How can a helical binder cover a patch of aromatic and aliphatic side chains while also satisfying the polar and charged groups among them? That is the problem posed by this mostly helical site on isochorismatase from Bacillus coahuilensis.

Target sequence: MKSSPKSYALLIIDCINSFQYKDGPLLRQRAKTIVSPILSLKEFAYEHKLPIIYVNDHYNLWKADLETIFEECKTPENKPFLEQLKPNDTDYFLIKPKHSAFYGTALHTLLHSKGIDTLIITGLVSNVCVLFSANDAFMRDFNVIVPSDSTVSLKDSDQEFALKMVNGTLGGQTPTCKELVISLSKGNT

Starting design, a 63-residue minibinder: MDLLEEIEEILRRLSKRDASYLTHELIILYGYYQQNGDPEEYEEYLRKIKEEAKEWAEARRKQ

Every structure and binding outcome here comes from prediction, and none has been measured. Each variant is made from, and compared with, the best design so far, called the working design. Mutations are always in the binder.

Problem: Binder K16, in helix 2, rests against target F138 and forms a salt bridge with D141. After K16I, how well is this binder predicted to bind?

Solution: Probably less well than before, so K16 stays. The variant cannot be placed reliably on the target. Isoleucine is uncharged, making loss of the salt bridge a plausible cause.

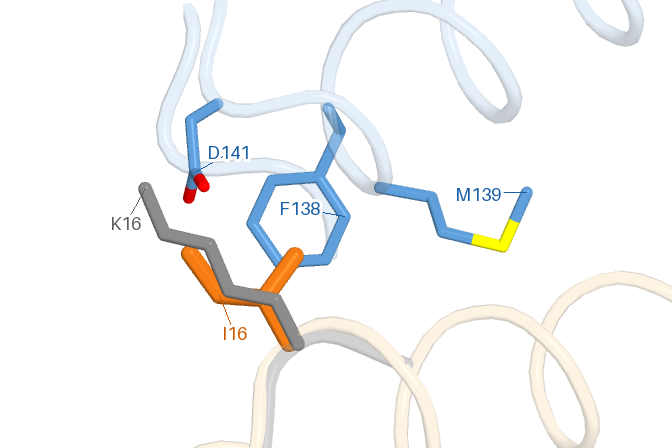
K16I is overlaid on the earlier pose, with the old side chain gray, the new one orange, and target F138, M139 and D141 blue. Here and below, any dashes link polar atoms that lie close in one sampled model; only those that persist from model to model count as bonds in the text.

Problem: Binder I27, in helix 2, lies against target L131 and F132. Would you expect I27V to destabilise the complex?

Solution: Yes, the modelled complex is likely destabilised, and its arrangement is uncertain. Valine, one carbon smaller, may leave this hydrophobic patch underfilled. I27 stays.

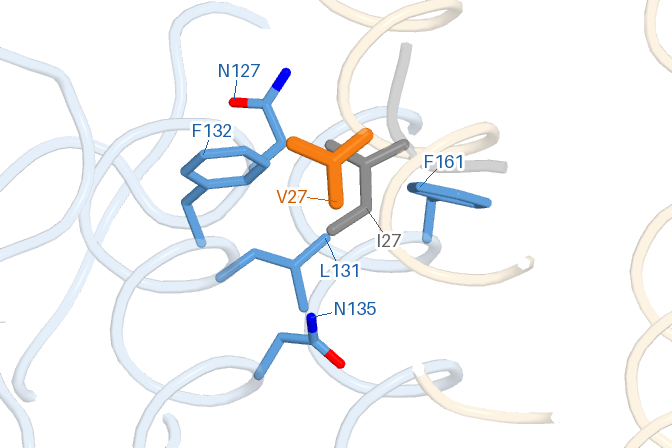
I27V is shown near target L131 and F132.

Problem: Would you expect I27M, at the same contact with target L131 and F132, to help the binder engage?

Solution: No, it is predicted to hinder engagement and is dropped. No dependable pose emerges. Since both smaller valine and flexible methionine fall short, isoleucine's particular shape probably matters.

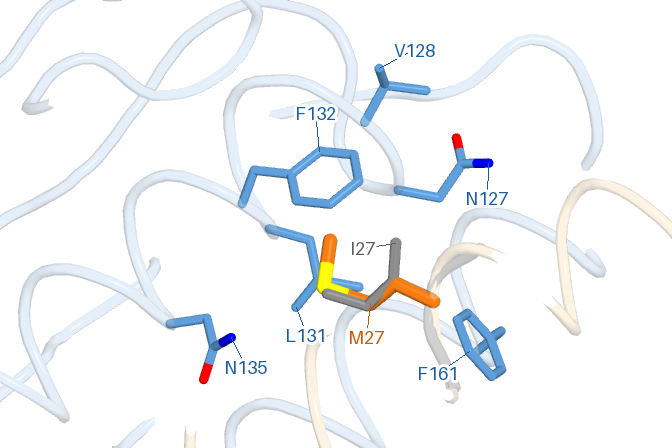
I27M is overlaid on the earlier pose near target L131 and F132.

Problem: Binder L26, in helix 2, contacts target M165. Tag the L26Y variant with one of: better, worse, tie.

Solution: Worse, by prediction, so L26 stays. The variant's placement is unclear, but tyrosine's larger ring and polar hydroxyl may fit poorly beside the methionine.

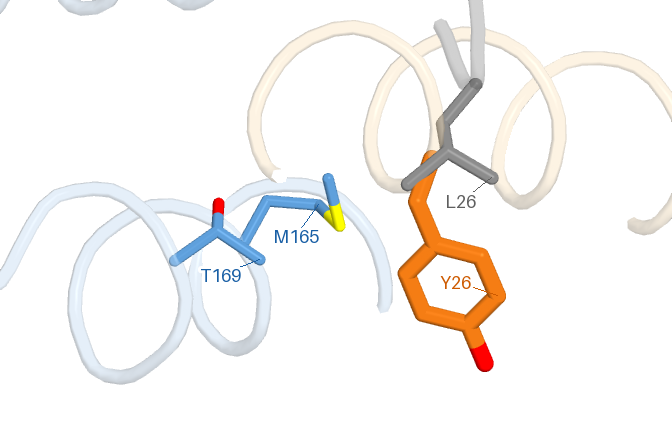
L26Y is overlaid on the earlier pose near target M165 and T169.

Problem: Binder L4, in helix 1, nestles against target F161, K164 and M165. Up, down, or flat: predicted binding after L4V?

Solution: Down, and L4 stays. There is no trustworthy pose to inspect, though the shorter valine plausibly cannot reach across this surface.

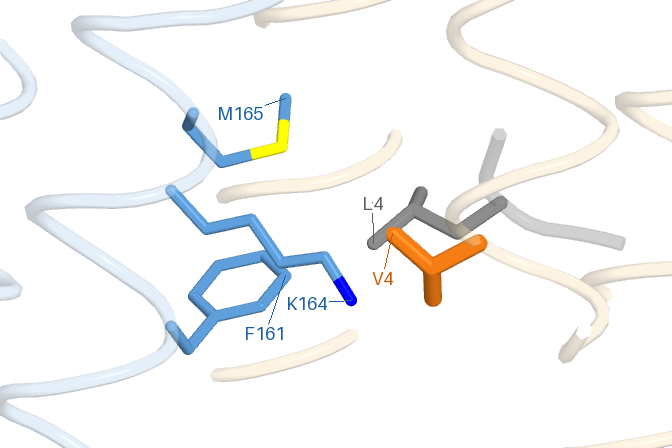
L4V is shown with target F161, K164 and M165.

Problem: In binder helix 1, E5 lies along target K164 and pairs with its charge, while L11 contacts target T169. In helix 2, R17 grazes target M139. After E5P, L11K and R17H together, how well is the binder expected to bind?

Solution: Probably less well, and none is kept. The binding geometry is unresolved. Proline removes a charge and may distort the helix, while lysine puts a charge at a packing contact, but no single mutation can be blamed.

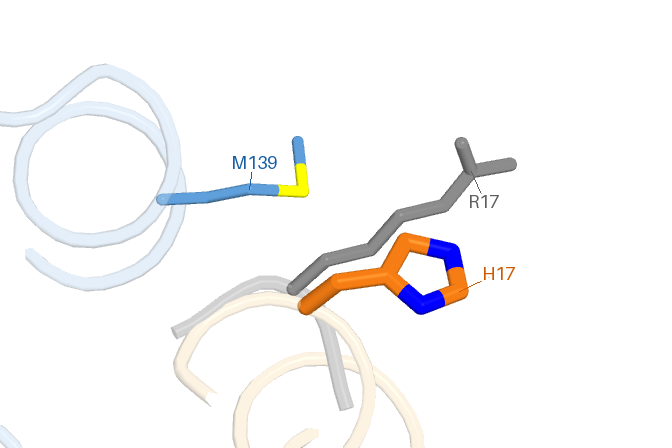
R17H is overlaid on the earlier pose beside target M139.

Problem: Binder Q34, in helix 2, only brushes target K155, S157 and D158. Would you expect Q34S to destabilise the complex?

Solution: No, the complex is predicted to be greatly stabilised, and Q34S enters the working design. The backbone of S34 hydrogen-bonds to target K155. A smaller side chain may let the helix settle closer to that target loop.

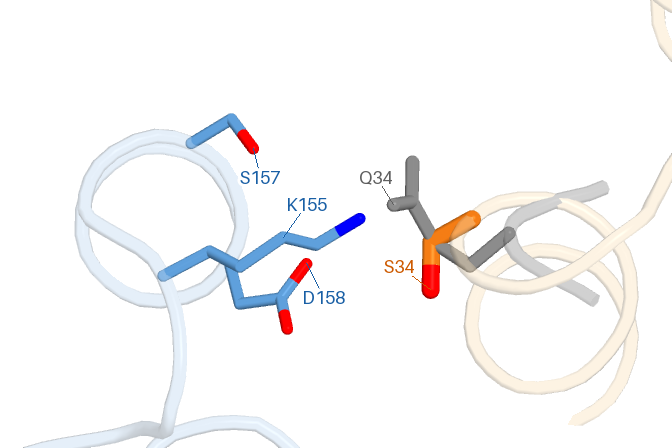
Q34S is shown with target K155, S157 and D158.

Problem: Binder S20, in helix 2, hydrogen-bonds to target N135 through both backbone and side chain, and touches M139. Would you expect S20A to help engagement?

Solution: No, predicted engagement seems unaffected, so S20 stays. Alanine keeps the backbone hydrogen bond and the M139 contact, suggesting that the serine hydroxyl adds little.

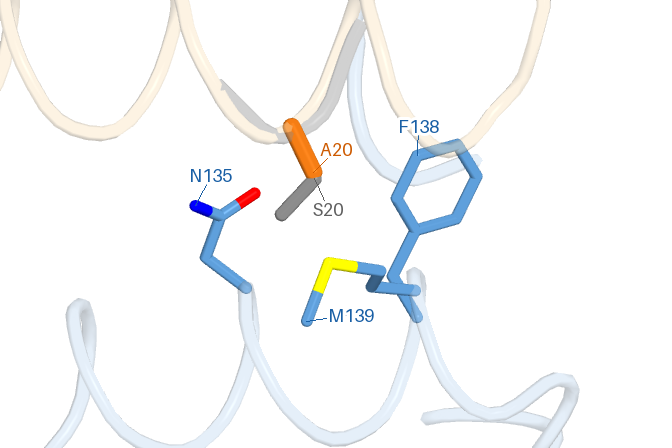
S20A is shown with target N135, F138 and M139.

Problem: Binder Y30, in helix 2, hydrogen-bonds to the target backbone at S157 and D158 and to the D158 side chain, and leans on D158 and F161. Tag Y30H: better, worse or tie.

Solution: A predicted tie, leaving the working design unchanged. Histidine loses the bonds to the target backbone but still bonds to D158 and contacts F161. Binder S34 gains a hydrogen bond to D158, which may compensate.

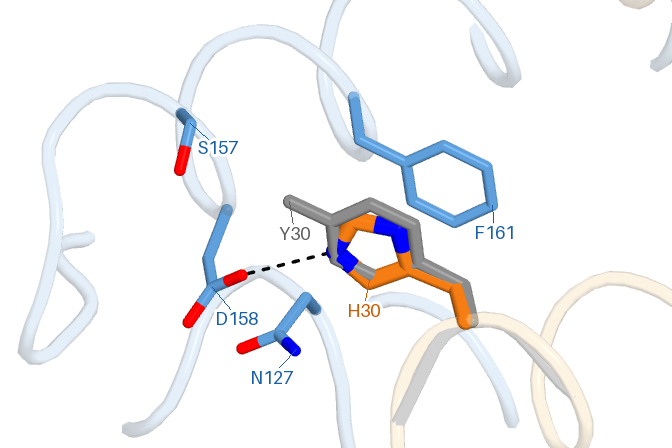
Y30H is shown with target S157, D158 and F161.

Problem: Binder G31, in helix 2, has no lasting contact with the target. Up, down, or flat: predicted binding after G31I?

Solution: Up, and G31I is carried forward. Isoleucine meets target V128 and F132, although binder E8 loses contact with target G168. The gain probably comes from covering more hydrophobic surface, and replacing glycine may also steady the helix.

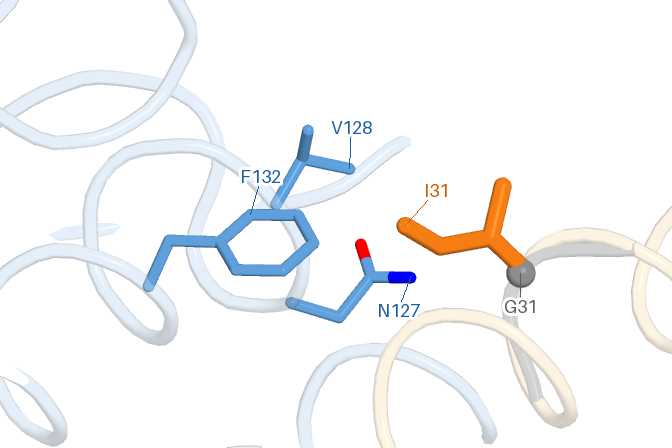
G31I is shown with target N127, V128 and F132.

Problem: Binder L11, in helix 1, sits against target T169. After L11N, how well is the binder predicted to bind?

Solution: Probably less well, so L11 stays. Asparagine still touches T169, but binder T23 no longer does, and binder Y30 loses its bond to the target D158 backbone. A polar residue here may unsettle the packing of both helices.

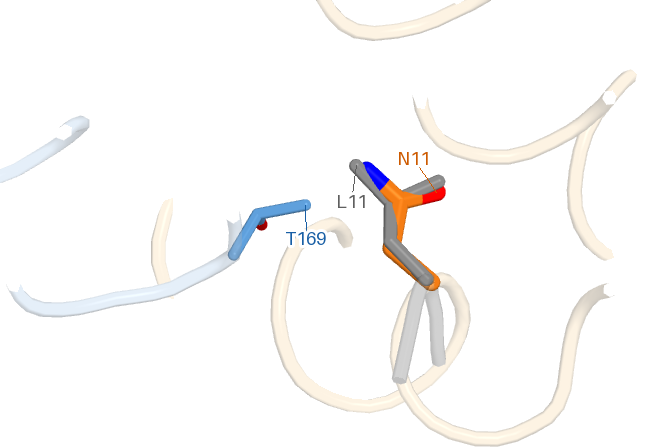
L11N is shown beside target T169.

Problem: With I31 in place, binder Y30 still bonds to target S157 and D158 and lies against D158 and F161. Would you expect Y30H to destabilise this complex?

Solution: No, computed stability likely stays the same, and the mutation is not adopted. Histidine again keeps the D158 side-chain bond and F161 contact, which appear sufficient, while binder T23 loses touch with target T169.

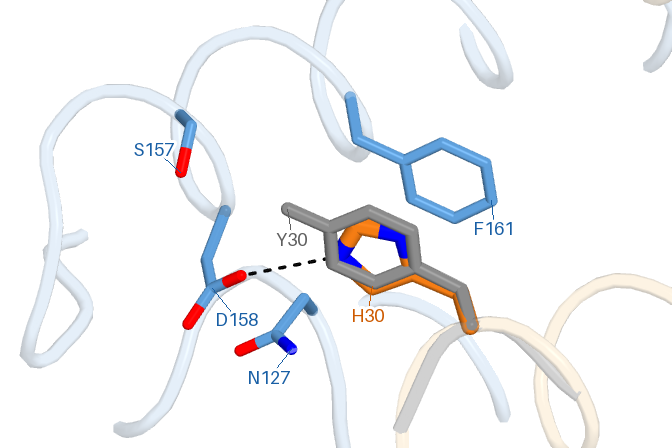
Y30H is shown near target N127, S157, D158 and F161.

Problem: Binder E5 pairs with target K164, binder K16 meets target F138 and D141, and binder Y30 meets target S157, D158 and F161. Would you expect E5D, K16R and Y30H together to help engagement?

Solution: No, modelled engagement seems unaffected, and the set is dropped. D5 and R16 preserve their salt bridges, R16 adds hydrogen bonds to the target backbone at F138 and F142, and H30 behaves as before. However, binder D2 loses its salt bridge to target K164, and binder L4 parts from target M165. Gains and losses may cancel.

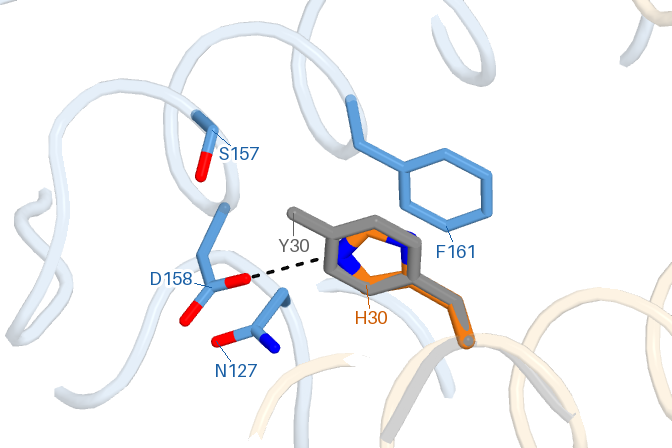
Y30H is shown beside target S157, D158 and F161.

Problem: In binder helix 2, L22 has no persistent target contact, T23 touches target N135 and T169, and Y30 meets target S157, D158 and F161. Tag the variant combining L22F, T23V and Y30H: better, worse or tie.

Solution: Better, by prediction, and all three join the working design. V23 keeps threonine's contacts and adds target M165 and L170, F22 makes no lasting contact, and H30 holds D158 and F161. Binder E8 gains hydrogen bonds to target T169, while binder L26 leaves M165. Since Y30H alone ties, swapping threonine's hydroxyl for a methyl in hydrophobic surroundings is a plausible explanation, but its effect cannot be separated from the other mutations.

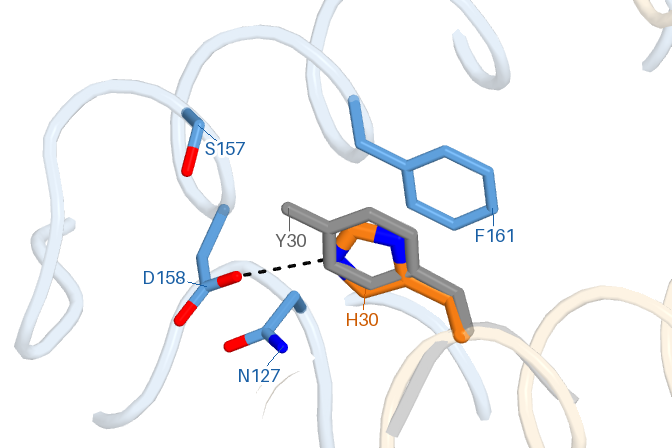
Y30H is shown among target N127, S157, D158 and F161.

Problem: Binder S20 still hydrogen-bonds to target N135 and touches M139. Up, down, or flat: predicted binding after S20A in this working design?

Solution: Flat, so S20 stays. Alanine retains the backbone bond to N135 and contacts target F138 as well as M139. Again the hydroxyl seems dispensable.

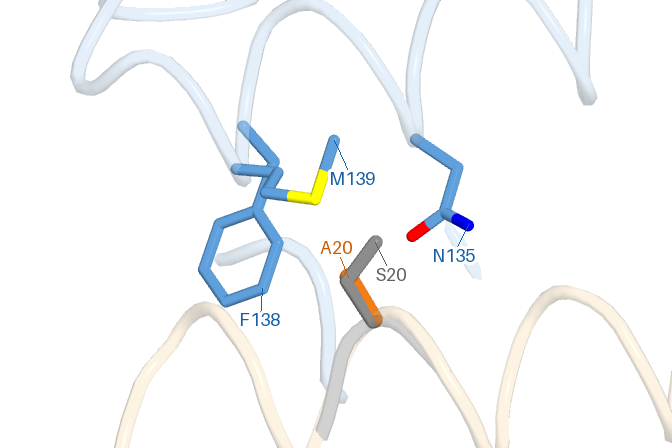
S20A is shown near target N135, F138 and M139.

Problem: Binder E5 pairs with target K164, binder S20 meets target N135 and M139, and binder S34 bonds to target K155 and D158. After E5W, S20M and S34R together, how well is the binder expected to bind?

Solution: Probably far less well, and none is kept. No convincing pose is found. Tryptophan forfeits a salt bridge, and methionine and arginine may crowd places suited to small residues, but their separate effects are unknown.

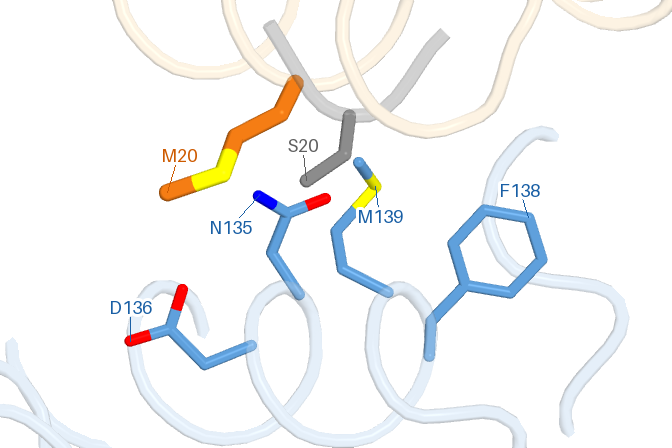
S20M is shown with target N135, D136, F138 and M139.

The best design overall carries L22F, T23V, Y30H, G31I and Q34S. It is predicted to bind far better than the starting design, with a confidently modelled interface.

Final sequence: MDLLEEIEEILRRLSKRDASYFVHELIILHIYYSQNGDPEEYEEYLRKIKEEAKEWAEARRKQ

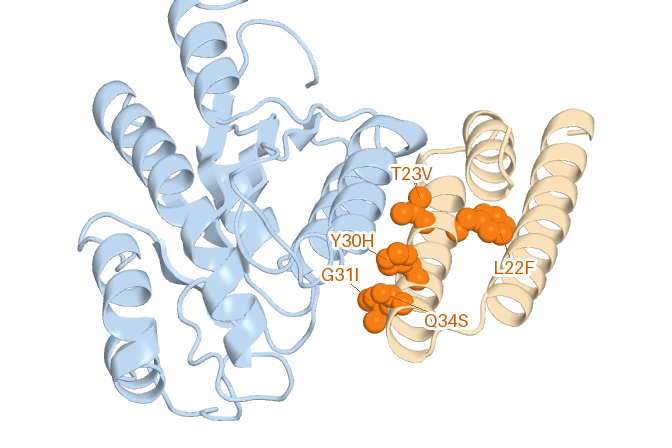
The final complex shows the target in pale blue and the binder in pale orange, with side chains that differ from the start as orange spheres.

The predictions favor a hydrophobic face on binder helix 2: isoleucine at 27 against target L131 and F132, isoleucine at 31 against target V128 and F132, and probably valine at 23 near target M165, T169 and L170. Binder H24 and I28 also contact F132 but are untested. On helix 1, they favor leucine at 4, against target F161, K164 and M165, and at 11, against target T169.

Around this core, they favor a positive residue at binder position 16 for target D141 and serine at 34 beside target K155 and D158. Position 20 accepts serine or alanine, position 30 accepts tyrosine or histidine, and an acidic residue at 5 appears to suit target K164. The predictions argue against shortening L4, replacing I27 with valine or methionine, putting tyrosine at 26, making position 11 polar or removing the charge at 16. Less certainly, they also discourage bulky side chains at 20 and 34.